Designing a minibinder against a Burkholderia molybdopterin-dependent oxidoreductase

The surface that this binder covered on a Burkholderia molybdopterin-dependent oxidoreductase was made up of a short helical stretch, parts of several strands and the loops around them. It offered aromatic side chains, including two tryptophans and a tyrosine, among polar and acidic groups. Every structure and outcome described here was computed, and none came from a binding experiment.

Target sequence: MKSAFVVMAMWSMAWCNSGYCYNLTISGDISNFTDPEAKEYVFTEADLMRLPVRTIRTSTAWTPVSLFEGVSVLDILKKVGGKGKYITAYTLDDYYGDIPISDFEKYGAILAYKMNGKYLSIENFGPFFIVYPRDTGGGELSGPLYSTRFIWQIYKIIVK

Starting binder, 66 residues: MKKYKQGILKVFVEILEVLGGDEDEVNKIHSKFQYIIKQKEDSELLKELLEILKILLKIVEEIKKQ

Structure prediction before any mutation:
């Protein structure tokens, strides 16, 4: 019996179940591709972990005060050669939302993949969740406009 | 979890944008709506609400075109 192999397999399955090993696909107005025929750049989890880690401690309309950890969309755009003014975030439930890229500069919003030290699961805002620093943002980040920009269950981003 | 809530919130905000109105009243209505939706569990009722709101948005958009 190969106990080491069984333990490694069980460990891998547990991580995939809790974190869901999801890629993030970027397309649209970009100049660098991992798949030139599809005109897409696909970030693996490992690729995202190589980007600078950003954090925001904040409440949201849907969570109490939590520590969110992720990456800046600006760092993603730099990697993919993104040239545009907006992103469209697509979600696993066919929802989509548009966010001006200037929001990431102005407010320091992040694309989160962790909340309170745990990777986001599909059942809990995952795999990716756009979060603004709502609690320190002067009130407007709780208003109607910005409430729609806290987009969860993102799997694909289109630059335009 | 929360499958329909972000779509419900977005369509509701789009309806408010088409209708326009006093900023304080719009913010108040938005806050109350968001609070109510936060309290609901995901269900077929939320799915139906989302579909109703999509229809309502189309109606409001048609009215404002006139």

The binder met the target through its N-terminal loop and first two helices. A script chose the substitutions, and each variant was compared with the parent sequence, meaning the best design up to that point. All substitutions were in the binder.

The first variant was Q34M in helix 2, where the glutamine had rested against target A61. Predicted binding was much stronger, and this became the parent sequence. M34 lay against target W62 instead, and binder L9 gained a contact with target T148. A flexible, nonpolar methionine probably suited the tryptophan ring better than a polar amide did.

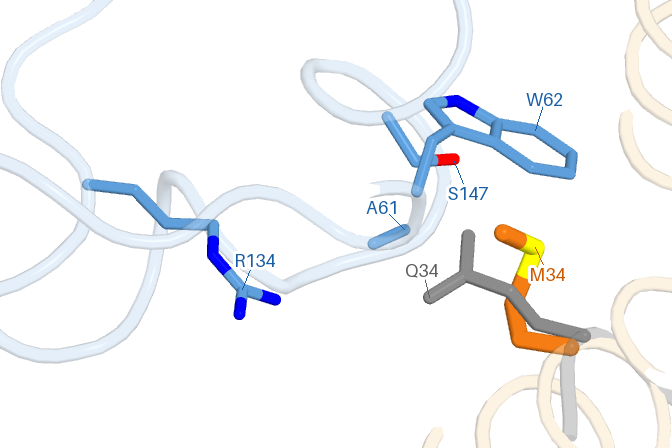
Q34M, with the old side chain in gray, the new one in orange, and target A61, W62, R134 and S147 in blue. These views use one predicted model apiece and draw its polar contacts as dashes; the text counts only contacts that most of the models share.

Next came Q6H+G7K+K38A. In helix 1, Q6 had touched target Y95 and W152 and hydrogen bonded to the W152 backbone, while G7 had only grazed Y95. K38 in helix 2 had leaned on target W62. The combination was computed to be favorable and was carried forward. H6 kept the glutamine's interactions, reached target T91 and I151, and hydrogen bonded to target D93. K7 lay along Y95 and bonded to the backbone of target D94, A38 still touched W62, and binder K10 lost its hydrogen bond to the target Y96 backbone. Fuller engagement of the strands plausibly explained the gain, though no single substitution could be credited.

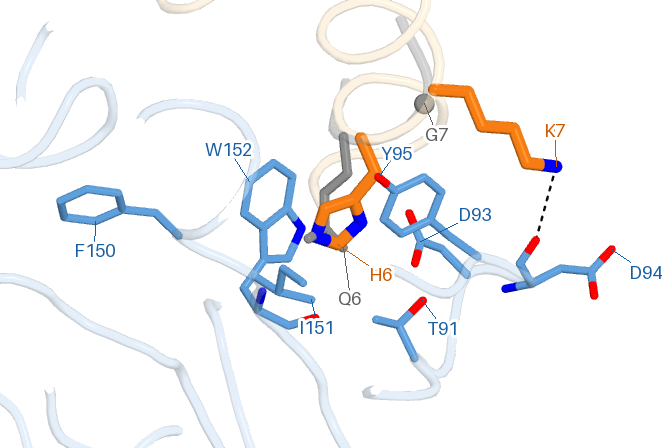
Q6H and G7K beside target T91, D93, D94, Y95, I151 and W152.

Y4R+H6F+L16F replaced that histidine along with two peripheral residues, Y4 near target D93 and L16 near target P144. Predicted binding was far weaker, so the parent sequence stayed. The variant could not be placed reliably on the target. A phenylalanine side chain cannot make the hydrogen bonds that H6 had made, which was one possible cause, but the other two substitutions may also have contributed.

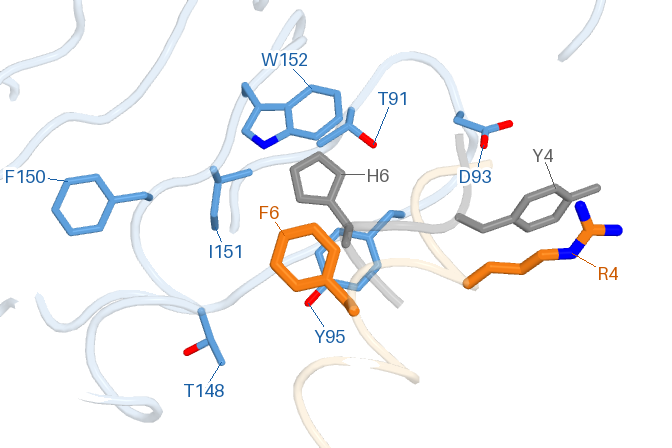
H6F and Y4R with target residues including T91, D93, Y95 and W152.

In V13I+H30N, the helix 1 valine had contacted target P144 and T148, and the helix 2 histidine had contacted target G143 and P144 while hydrogen bonding to S147. The pair was expected to hurt a great deal and was dropped. I13 kept the same partners, and N30 lost only G143. Binder V26 gained target P144, binder M34 gained target A61 and S147, and binder K2 lost target W62. These modest shifts did not explain so large a loss, nor show which substitution caused it.

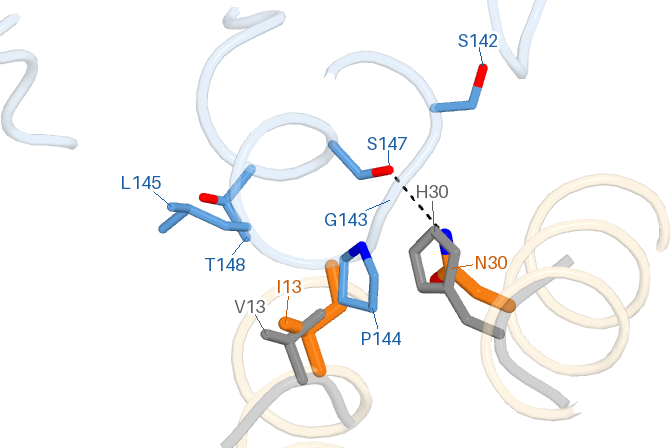
H30N and V13I around target G143, P144, S147 and T148.

H6I changed only the histidine that sat among target T91, Y95, I151 and W152 and bonded to D93 and the W152 backbone. It was computed to be strongly unfavorable and was not kept. No dependable bound arrangement emerged. Isoleucine branches close to the backbone and has no polar side-chain atoms, so it probably matched neither the shape of this site nor its hydrogen bonding partners.

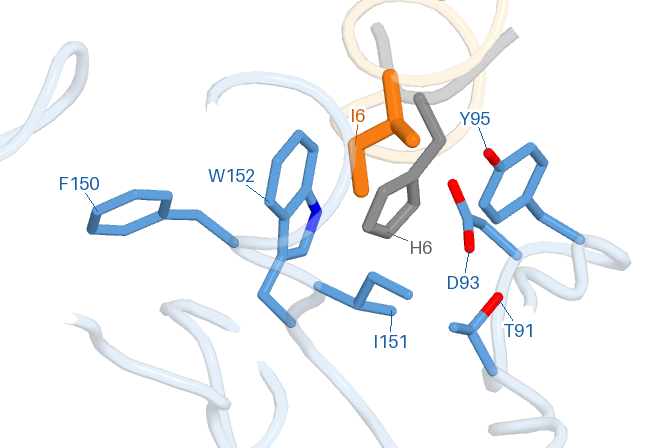
H6I laid onto the earlier design's pose, with target T91, D93, Y95, I151 and W152.

L9V+V11T altered helix 1, where L9 had touched target S147 and T148 and V11 had made no lasting contact. Predicted binding improved, making this the new parent sequence. V9 touched target W62 and S147, binder M34 picked up S147, and T11 remained off the interface. The smaller residue at position 9 may have let both helices settle around W62 and S147, although its effect was not separated from that of V11T.

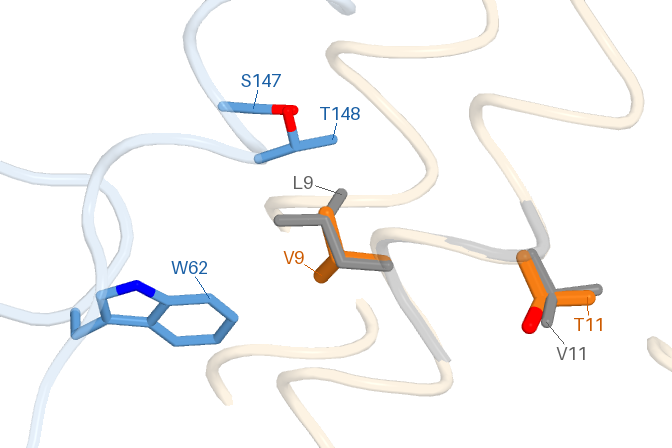
L9V and V11T with target W62, S147 and T148.

Y4N replaced the N-terminal loop tyrosine that had brushed target D93. Predicted binding was unchanged, and the parent sequence was retained. N4 made the same glancing contact, suggesting that the ring had contributed little.

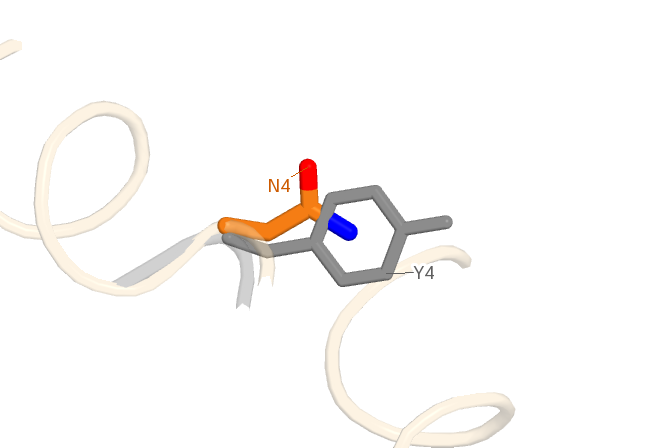
Y4N, with no target residue near enough to draw.

E61R reversed a charge in helix 3, at a residue with no stable target partner. It was computed to be neutral and was left out. The arginine found no partner either, presumably lying too far away for its charge to matter.

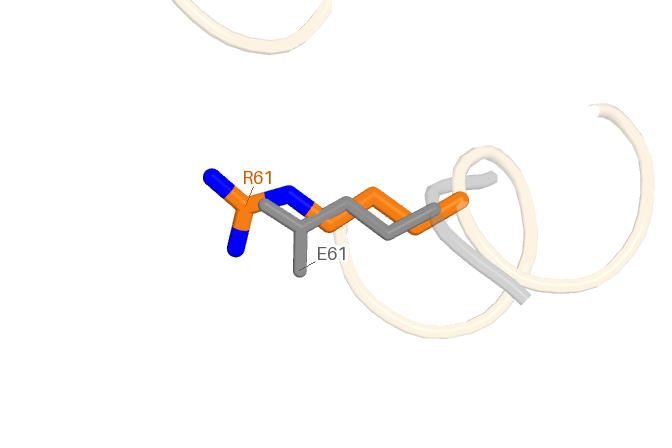
E61R, with no target residue in range.

H6Q+M34L restored the starting glutamine in place of the histidine bonded to target D93 and W152, and replaced the methionine lying on target W62 and S147. Predicted binding was reduced, and the variant was set aside. Q6 held on to Y95 and W152, including the backbone hydrogen bond, but lost T91, I151 and D93. L34 touched target A61 in place of W62 and S147. Binder K7 moved its hydrogen bond from the backbone of target D94 to that of D93, and binder V9 lost S147. Both substituted sites gave up interactions, so either could have been responsible.

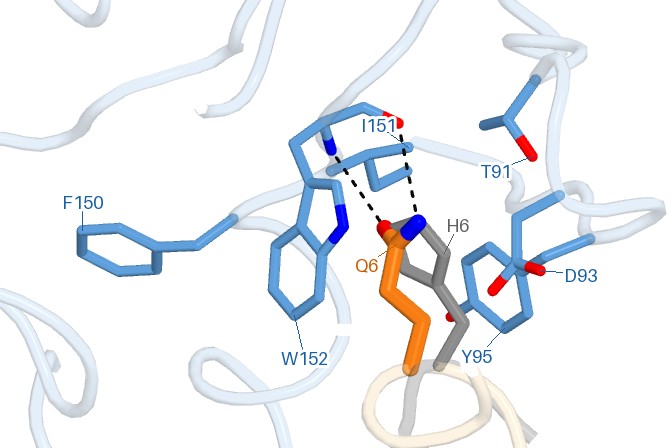
H6Q among target T91, D93, Y95, I151 and W152.

I52L+K54Q changed two helix 3 residues that had no persistent contact with the target. The pair was expected neither to help nor to hurt and was not adopted. Both new residues stayed off the interface. A hydrogen bond appeared between the backbones of binder M1 and target E123, without evident benefit.

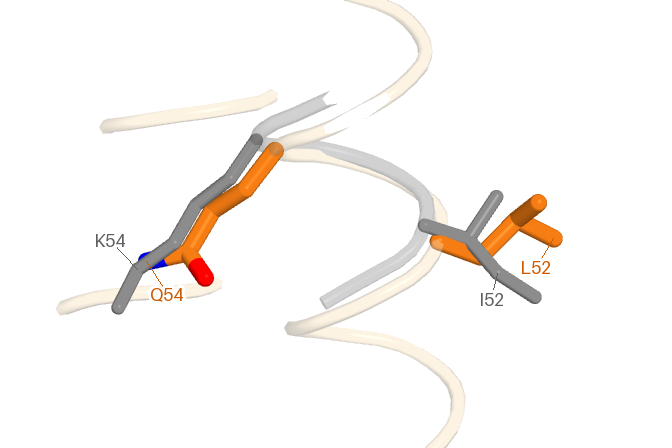
I52L and K54Q, with no target residue close enough to show.

S43Q lengthened another helix 3 residue that lacked a target partner. Predicted binding stayed about the same, so the serine remained. The glutamine apparently could not reach the target either.

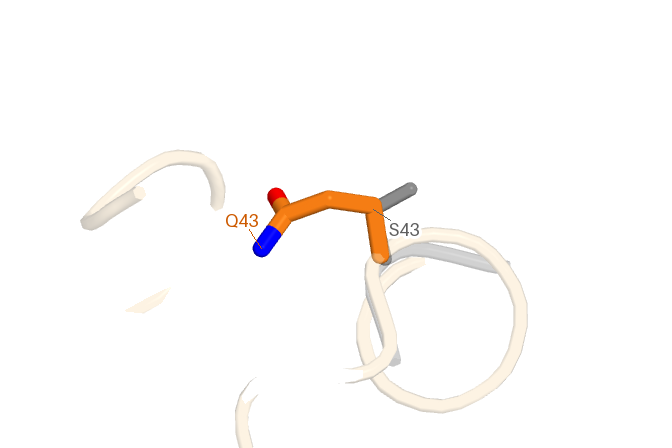
S43Q, with no target residue nearby.

V26I enlarged a helix 2 residue that had skimmed target P144. The computed effect was negligible, and the parent sequence stood. I26 also only skimmed the proline, so the extra carbon seemed to add no useful packing.

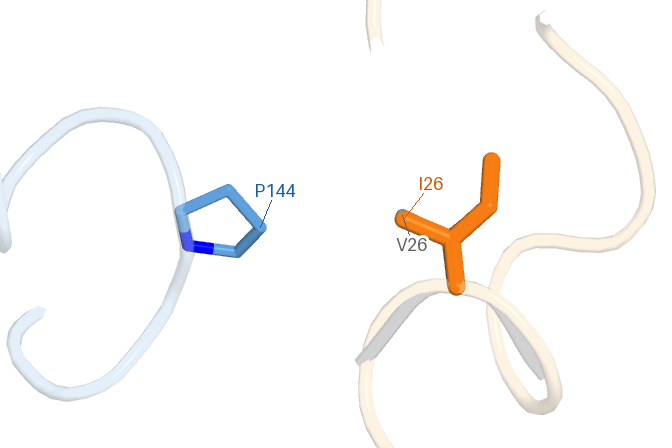
V26I next to target P144.

E41Q+E61R removed two negative charges, one in the loop before helix 3 and one within that helix, neither in steady contact with the target. Predicted binding was essentially unchanged, and neither substitution was kept. The new residues were also unengaged, which suggested that a more positive charge away from the interface offered little.

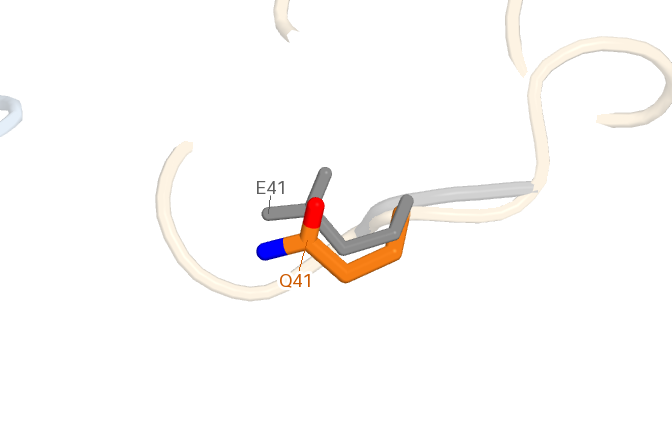
E41Q, with no target residue within drawing distance.

K2V+H6Q+M34L combined an earlier pair with a change at the loop lysine that had lain against target W62, F125 and W152. H6 had occupied its site between target D93 and W152, and M34 had touched W62 and S147. The variant was computed to be unfavorable and was discarded. V2 kept F125 and W152 but lost W62, while Q6, L34, K7 and V9 of the binder shifted as they had in H6Q+M34L. Since that pair had already weakened predicted binding, the effect of K2V itself remained unclear.

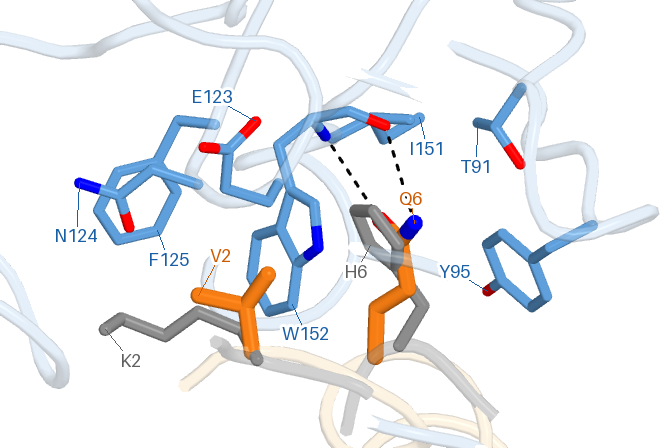
H6Q and K2V, with the old binder laid onto the new pose, near target T91, Y95, F125, I151 and W152.

V26I+E61R joined the substitution at the edge of target P144 with the one at a noncontacting helix 3 position. Predicted binding was no stronger or weaker, and the parent sequence stayed. I26 remained marginal and R61 had no partner, consistent with their separate results.

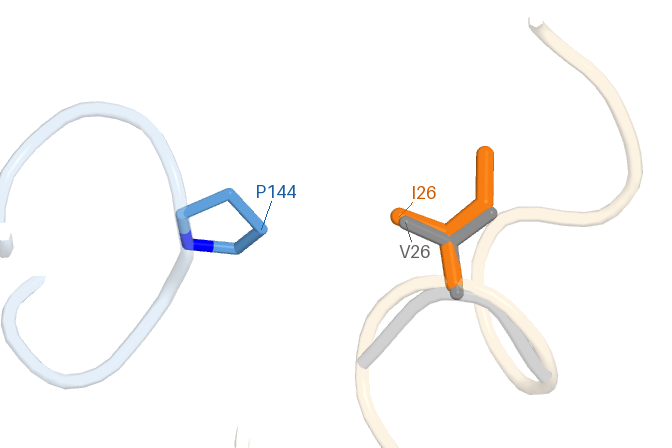
V26I shown with target P144.

In M1F+A38V, the N-terminal methionine had lightly touched target I122, E123 and Q153, and the helix 2 alanine had contacted target W62. The pair was computed to be about neutral and was not carried forward. F1 spread over target E123, N124, F125, W152 and Q153, and V38 touched A61 as well as W62. However, binder M34 lost target S147 and binder I37 lost W62. The gains and losses may have cancelled, or contacts made by a flexible chain end may have been worth little.

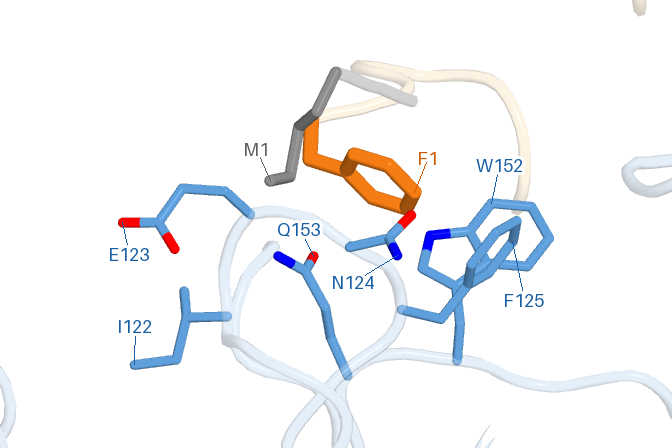
M1F with target I122, E123, N124, F125, W152 and Q153.

H6K put a positive charge where the histidine had bonded to target D93 and the W152 backbone and had touched T91, Y95 and I151. Predicted binding was weaker, so H6 was retained. K6 formed a salt bridge with D93 and kept the other interactions except the contact with I151. The salt bridge apparently did not make up for the fit of a compact ring, perhaps because lysine is costly to immobilize and strip of water.

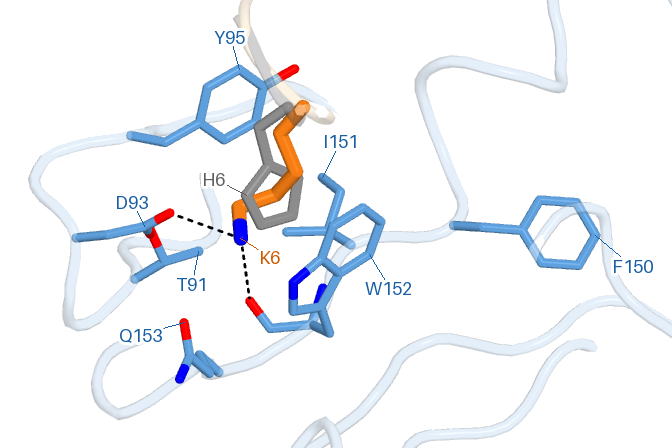
H6K with target T91, D93, Y95, I151, W152 and Q153.

Y4N+E41Q+D42N placed amides at three loop positions, of which only Y4 had made even a faint contact, with target D93. Predicted binding was little changed, and the variant was not taken up. N4 still grazed D93 and the other two stayed unengaged, which probably explained the tolerance.

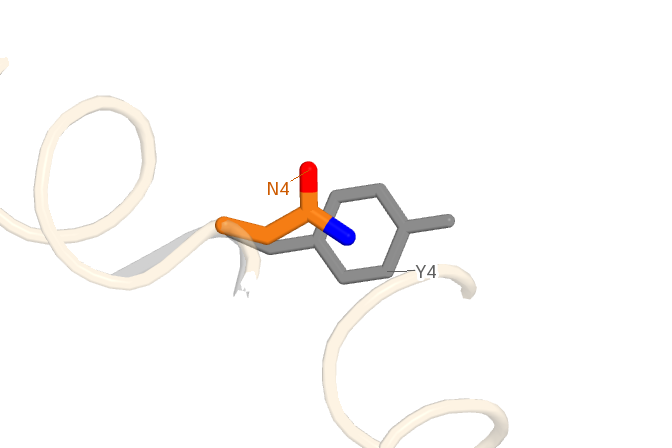
Y4N, shown with no target residue in range.

I29V shortened a helix 2 residue with no regular target contact. It was expected to make no real difference, and the isoleucine stayed. V29 did not engage the target either, and the binder seemed to tolerate the smaller side chain.

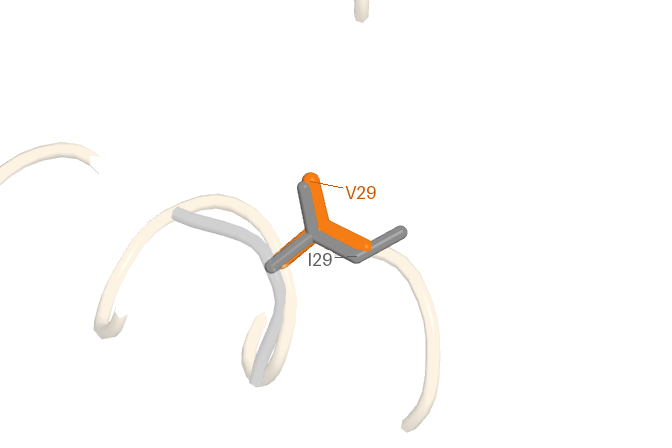
I29V, with no target residue close enough to include.

The best design overall carried Q6H+G7K+L9V+V11T+Q34M+K38A. Its predicted binding was much stronger than that of the starting binder, and its interface was modelled with confidence.

Final sequence: MKKYKHKIVKTFVEILEVLGGDEDEVNKIHSKFMYIIAQKEDSELLKELLEILKILLKIVEEIKKQ

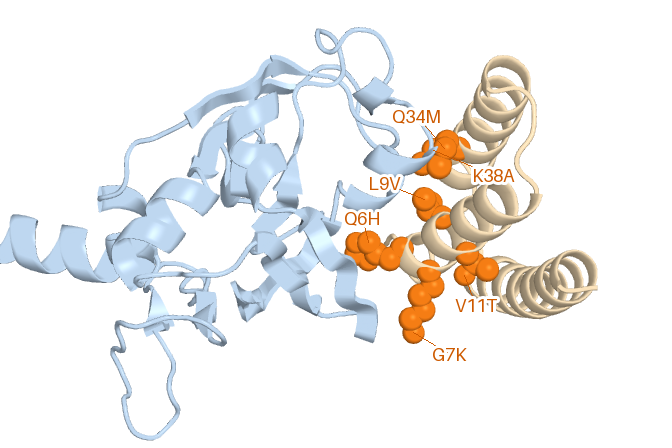
The final complex, with the target in pale blue, the binder in pale orange, and side chains that differ from the start as orange spheres.

Taken together, the predictions favored histidine at binder position 6, where it fitted among target T91, Y95, I151 and W152 while hydrogen bonding to D93 and the W152 backbone. They also favored methionine at position 34, which covered target W62 together with binder V9, I37 and A38. Binder lysines lay against the target's aromatic rings, K2 on W62, F125 and W152, K5 on W62 and W152, and K7 and K10 on Y95, with K7 also forming a salt bridge and a backbone hydrogen bond with target D94. Binder V13 and H30 covered the helical stretch around target P144. The evidence was firmest for H6 and M34, since those positions were changed in isolation.

The predictions argued against isoleucine or lysine at position 6, and against the combinations Y4R+H6F+L16F, V13I+H30N and H6Q+M34L. Substitutions in helix 3, in the loop before it and at the rim of the interface brought no predicted gain. The favored binder paired a compact, hydrogen bonding ring beside target D93 and W152 with well-fitted nonpolar side chains around target W62.